Replacements in an antibody Fv against an RsbRD N-terminal domain protein

The starting design was an antibody Fv set against a mostly helical surface of its target, the RsbT co-antagonist protein RsbRD N-terminal domain-containing protein from an Acidobacteriota bacterium. Binding was never measured; all structures and outcomes here were computed predictions.

Target sequence: MDMNTVIGVVERNAGKLAERWLERLHKEAGMEDYAREPAPFLLDHVRDAYQEIGTYLDQPRHQVIAEHFRATGMRRRERGLPLAEVIRAVQLARTVLWQYVIEQGIFDSTVNLYQALNLYRQIVTFFDQAVLYAVEGYFETASGEP

Starting design: VH: QVQLQESGPGLVKPSETLSLTCTVSGGSISDKEYSWGWIRQPPGKGLEWIGSIDSSGNTYYNPSLKSRVTISVDTSKNQFSLKMNSMTAADTAVYYCARLSGGSSNPRYQGTYEAIDYWGQGTLVTVSS VL: QSALTQPPSVSGAPGQRVAISCTGSSAIINDDNYVHWYQQLPRTAPKLLIYGNYPANSGVPDRFSGSQSGTSASLVITGLQPEDEADYFCQSFDISLNAWVFGTGTKVTVL

Numbering is sequential along each chain. Binder residues are labelled heavy or light, and all others belong to the target.

Heavy CDR3 lay along target Arg47, Asp48, Gln51 and Glu52, while heavy Glu33 formed a salt bridge with Arg75. The light chain covered the helix from Gly15 to His26 and a neighboring patch of Pro38, Ala39, Pro40 and Leu43.

1. Heavy G103D replaced a CDR3 glycine whose backbone hydrogen-bonded to Arg47. Predicted affinity fell sharply from that of the start. No reliable pose emerged, but a carboxylate so near Asp44 and Asp48 may have been repelled.

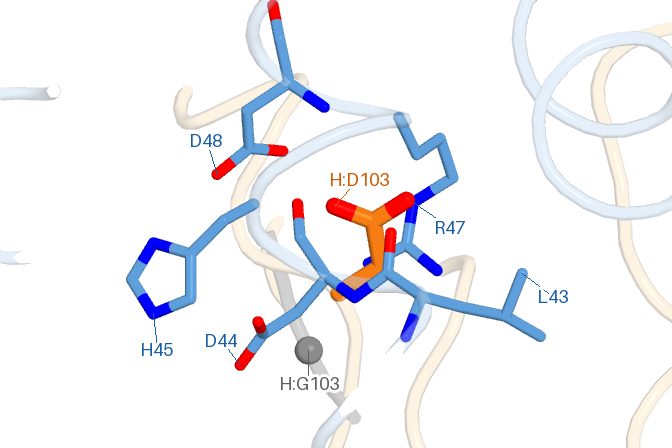
Heavy G103D laid onto the earlier pose, with the old residue gray, the new one orange, and target Leu43, Asp44, His45, Arg47 and Asp48 blue. Each close-up shows one of several predicted models, with close polar atoms joined by dashes; some don't hold up in repeat predictions, and the text doesn't count them.

2. Light Y34K exchanged a CDR1 tyrosine that hydrogen-bonded to the Gly15 backbone and rested against Gly15, Glu19 and Arg47. The variant ranked far lower and could not be placed with confidence. Lysine probably lacked the ring's packing surface and brought unwelcome positive charge toward Arg47.

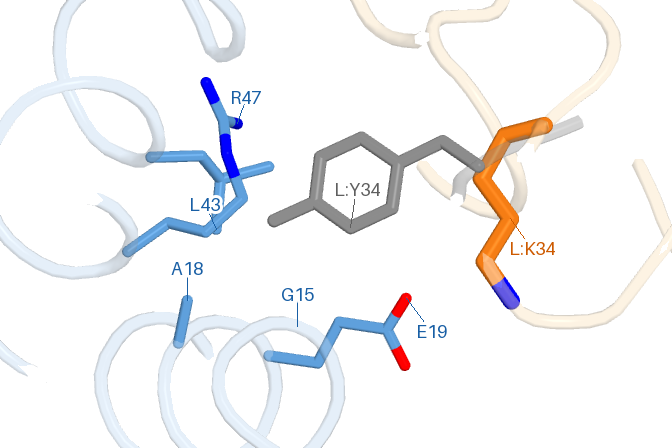
Light Y34K with target Gly15, Glu19 and Arg47.

3. Heavy S104D and Y113L altered two CDR3 residues: the serine hydrogen-bonded to Asp48, and the tyrosine lay against Arg47 and hydrogen-bonded to Gln51. The pair was predicted to bind much worse. Its pose was uncertain, and either repulsion from Asp48 or loss of the ring could have been responsible.

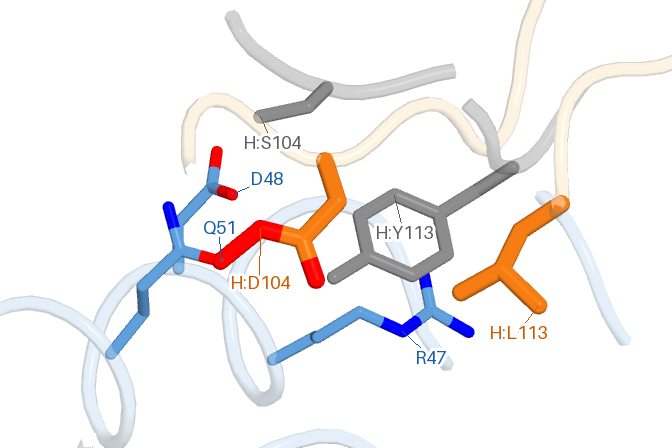
Heavy S104D and Y113L with target Arg47, Asp48 and Gln51.

4. Heavy S101I and N106R replaced a CDR3 serine that grazed Pro40 and an asparagine hydrogen-bonded to Glu52. This step came out far behind in the prediction. Arginine could in principle pair with Glu52, but no dependable pose was found; one or both larger side chains may not have fitted.

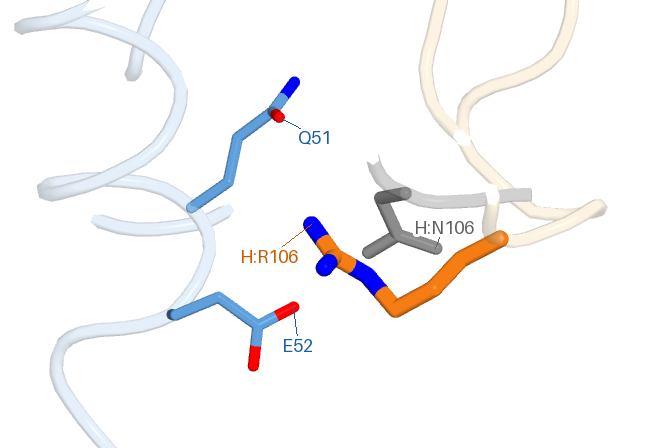
Heavy N106R with target Gln51 and Glu52.

5. Heavy G102T added a branched side chain where the CDR3 backbone hydrogen-bonded to Arg47. The replacement was expected to reduce affinity greatly. The threonine leaned on Asp44, which gained hydrogen bonds from heavy Gly103 and light Tyr51. However, light Asp31 lost its salt bridge to Lys16, and light Tyr34 its hydrogen bond to Gly15, suggesting that the added bulk disturbed the wider interface.

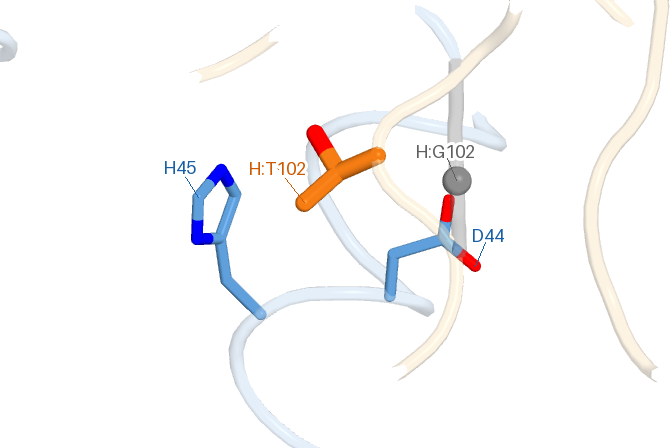
Heavy G102T near target Asp44 and His45, with the old binder laid onto the new pose.

6. Heavy G102W and R108N changed the same Arg47-bonded glycine and a CDR3 arginine salt-bridged to Glu52. The design ranked far below the running best. It sat in a different pose, with the tryptophan hydrogen-bonded to Glu37 and pressed against Pro38 and Arg79, while the asparagine had no steady partner. Neither replacement was isolated, though the result again fitted a shortage of room at heavy 102.

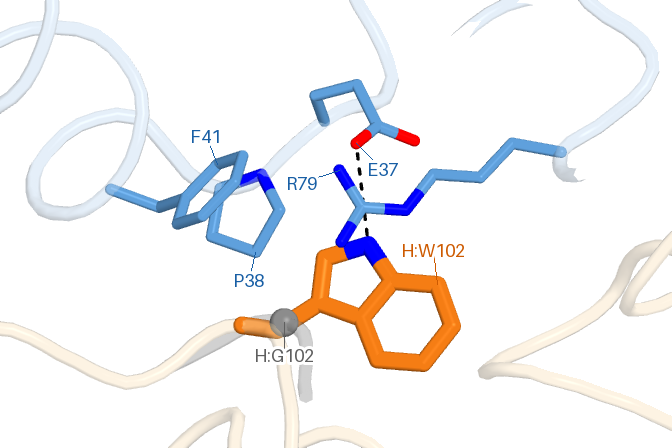
Heavy G102W near target Glu37, Pro38, Phe41 and Arg79, with the old binder laid onto the new pose.

7. Light Y54F removed the hydroxyl from a CDR2 tyrosine that contacted Leu22, Glu23 and His26 and hydrogen-bonded to that histidine. Predicted affinity rose, and this became the running best. The phenylalanine nestled against Glu19, Leu22 and Glu23. A nonpolar ring plausibly suited the leucine and the glutamates' carbon stems, and the hydroxyl's bond may not have repaid the cost of shedding water.

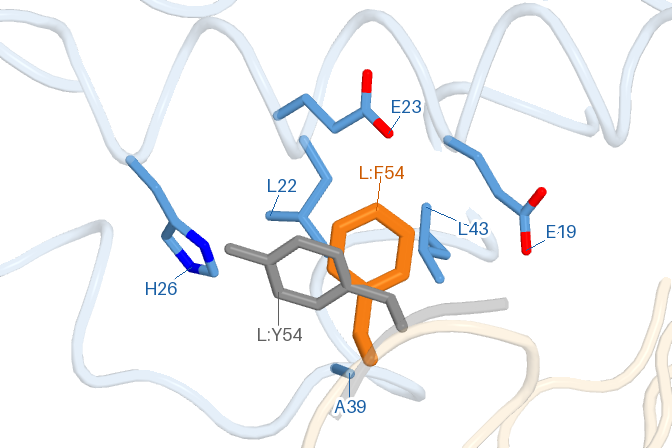
Light Y54F with target Glu19, Leu22, Glu23 and His26.

8. Light F54H and N57D replaced that phenylalanine, on Glu19, Leu22 and Glu23, and a CDR2 asparagine resting on Pro38. The pair was predicted to bind worse. Both new residues kept those contacts, and the histidine added a hydrogen bond to Glu19. That glutamate, though, lost its packing with light Tyr34 and its bond to the light Asn53 backbone, so the polar ring may have competed for it.

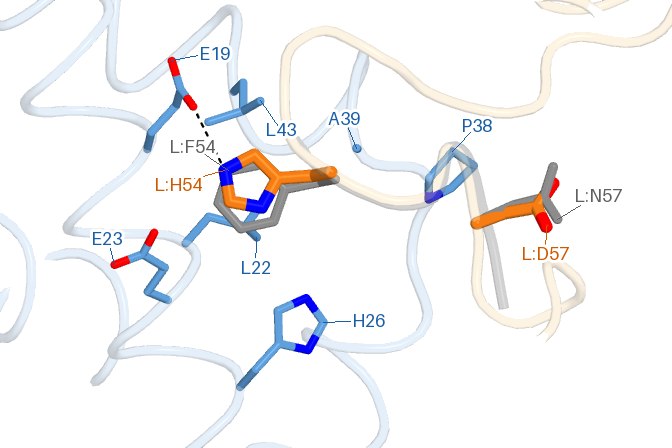
Light F54H and N57D with target Glu19, Leu22, Glu23 and Pro38.

9. Light N57E put a longer, acidic side chain in place of the asparagine on Pro38. Predicted affinity was about unchanged, and the running best stood. The glutamate only brushed Pro38, while light Phe54 gained contact with His26. The proline contact seemed to matter little.

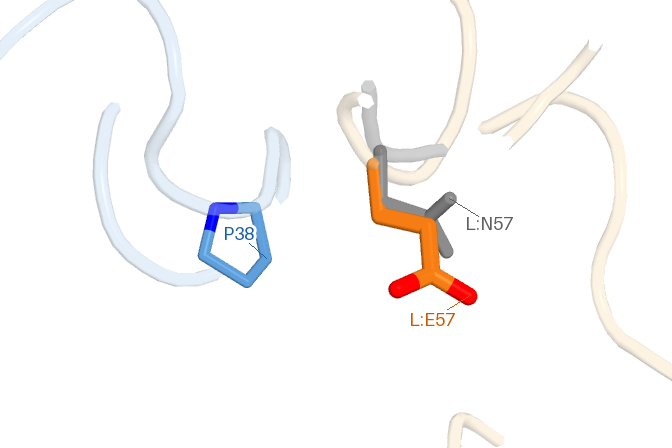
Light N57E with target Pro38.

10. Light D32E lengthened a CDR1 aspartate that scarcely reached Arg12. The variant ranked about level and was not kept. The glutamate did settle against Arg12, but that contact was perhaps too exposed to add much.

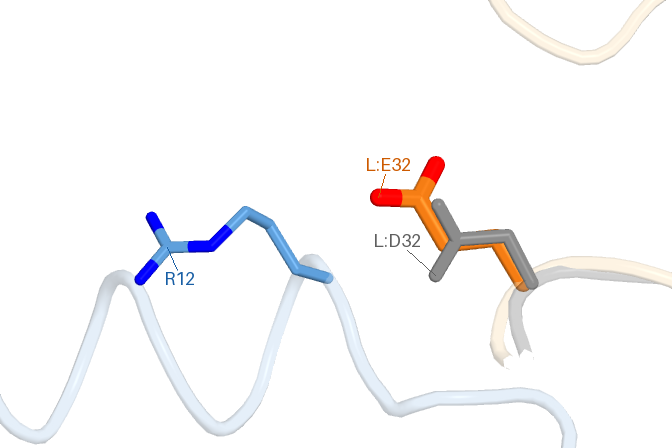
Light D32E with target Arg12.

11. Light N57D alone replaced the asparagine beside Pro38. It came out roughly even in the prediction and was set aside. The similarly shaped aspartate preserved the contact, which pointed to light F54H as the likely cause of the decline in step 8.

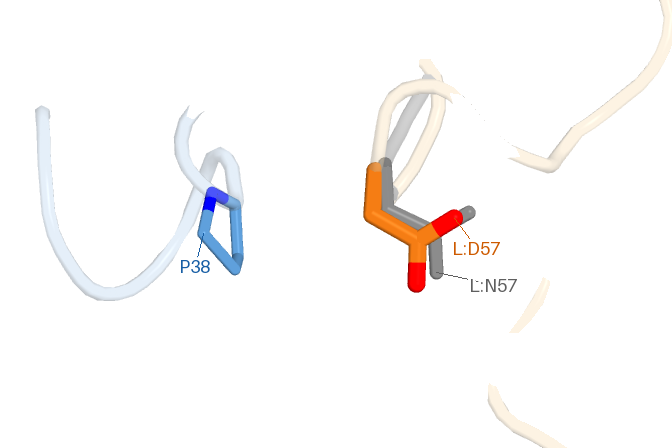
Light N57D with target Pro38.

12. Heavy K32W and S104Y replaced a CDR1 lysine with no lasting target contact and the serine that by then hydrogen-bonded to both Asp48 and Gln51. Predicted affinity fell steeply. The tryptophan met Ala71 and Arg75, the tyrosine and its neighbors made backbone hydrogen bonds to Asp44, and heavy Gly102 lost its bond to Arg47. The new contacts apparently did not compensate for a displaced CDR3, although the two replacements' effects could not be separated.

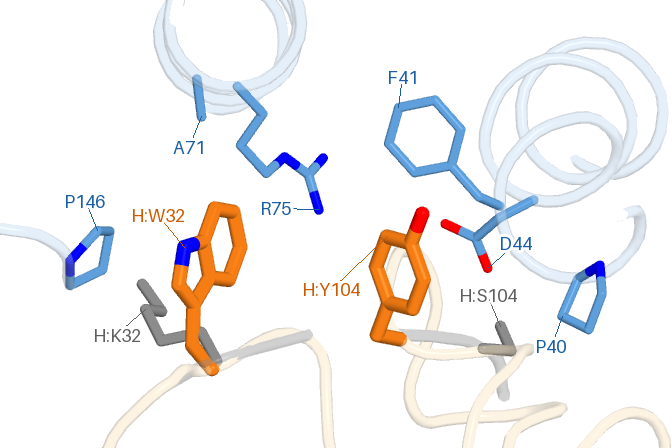
Heavy S104Y and K32W near target Asp44, Ala71 and Arg75, with the old binder laid onto the new pose.

13. Light Y51A truncated a framework tyrosine that covered Ala39, Pro40 and Leu43. The variant was predicted to bind far worse, with no trustworthy pose. Alanine was presumably too small to cover this hydrophobic patch.

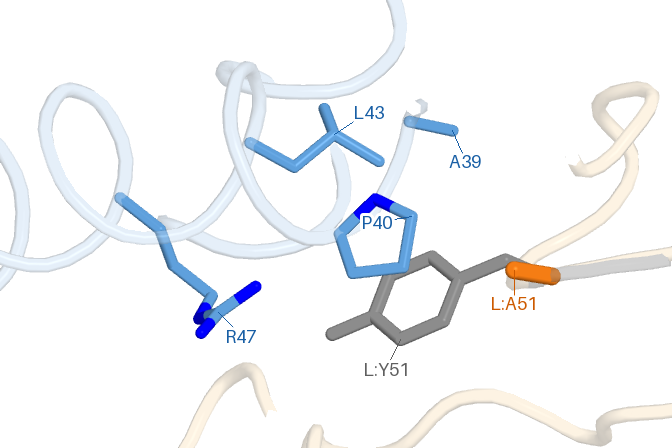
Light Y51A laid onto the earlier pose, with target Ala39, Pro40, Leu43 and Arg47.

14. Heavy Y109R and Y113V removed the CDR3 rings lying against Gln51 and Arg47, respectively. The design ranked much lower, and its placement was unresolved. As in step 3, losing heavy Tyr113 may have cost useful packing, but both variants carried a second replacement.

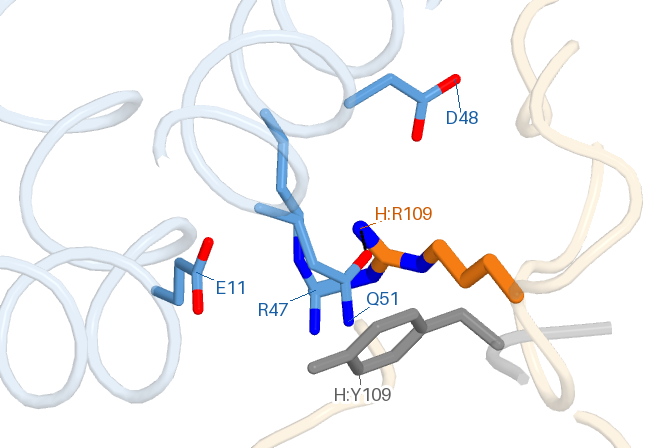
Heavy Y109R with target Glu11, Arg47, Asp48 and Gln51.

15. Light N33S and N53S shortened two asparagines. The first, in CDR1, had no steady target contact; the second, in CDR2, touched Glu19 and hydrogen-bonded to it through both backbone and side chain. The pair was expected to enhance affinity and became the running best. Light Ser33 remained without a steady partner and light Ser53 kept only the backbone bond, but light Asp32 now lay against Asn13 and hydrogen-bonded to the backbone of Ala14 and Gly15. Either serine, or both, may have let CDR1 settle closer to that helix.

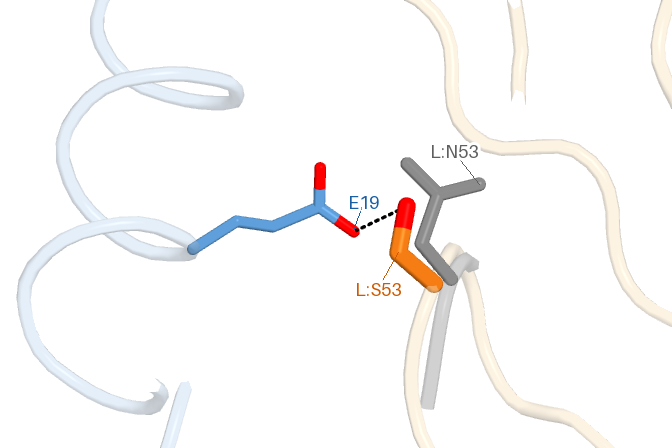
Light N53S with target Glu19.

The best design overall carried light N33S, N53S and Y54F, with the heavy chain unchanged. It ranked far higher than the start, and its interface was predicted with confidence.

Final design: VH: QVQLQESGPGLVKPSETLSLTCTVSGGSISDKEYSWGWIRQPPGKGLEWIGSIDSSGNTYYNPSLKSRVTISVDTSKNQFSLKMNSMTAADTAVYYCARLSGGSSNPRYQGTYEAIDYWGQGTLVTVSS VL: QSALTQPPSVSGAPGQRVAISCTGSSAIINDDSYVHWYQQLPRTAPKLLIYGSFPANSGVPDRFSGSQSGTSASLVITGLQPEDEADYFCQSFDISLNAWVFGTGTKVTVL

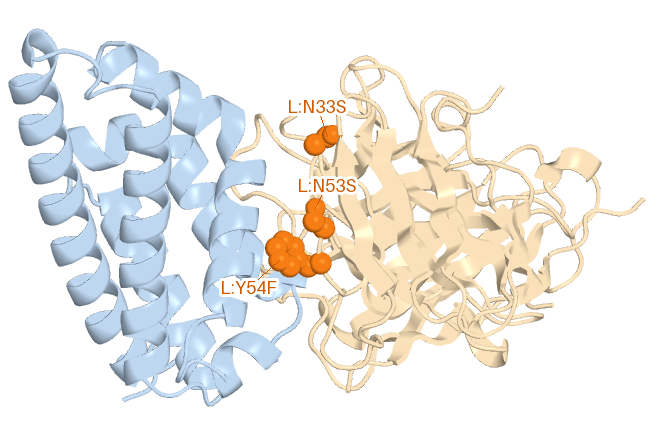
The final complex, with the target pale blue, the binder pale orange and the side chains that differ from the start as orange spheres.

Against this target, the predictions favored a heavy CDR3 with small residues along the helix bearing Asp44, Arg47 and Asp48: glycine at heavy 102 and 103, and hydrogen-bonding serines at heavy 104 and 105. Heavy Asn106, Tyr109 and Tyr113 met Glu52, Gln51 and Arg47, respectively. Of these positions, only the glycines were tested singly, and heavy 105 was never varied.

On the light chain, the predictions favored aromatic packing: light Tyr34 against Gly15, Glu19 and Arg47, light Tyr51 over Ala39, Pro40 and Leu43, and nonpolar light Phe54 beside Leu22. Serines at light 33 and 53 were favored as a pair, while light 32 and 57 tolerated the acidic replacements tried earlier without gain. The changes to avoid were added bulk or negative charge at heavy 102 to 104, removal of the interface's aromatic rings, and probably a more polar ring at light 54. Extra contacts did not raise predicted affinity when they came at the expense of the established fit.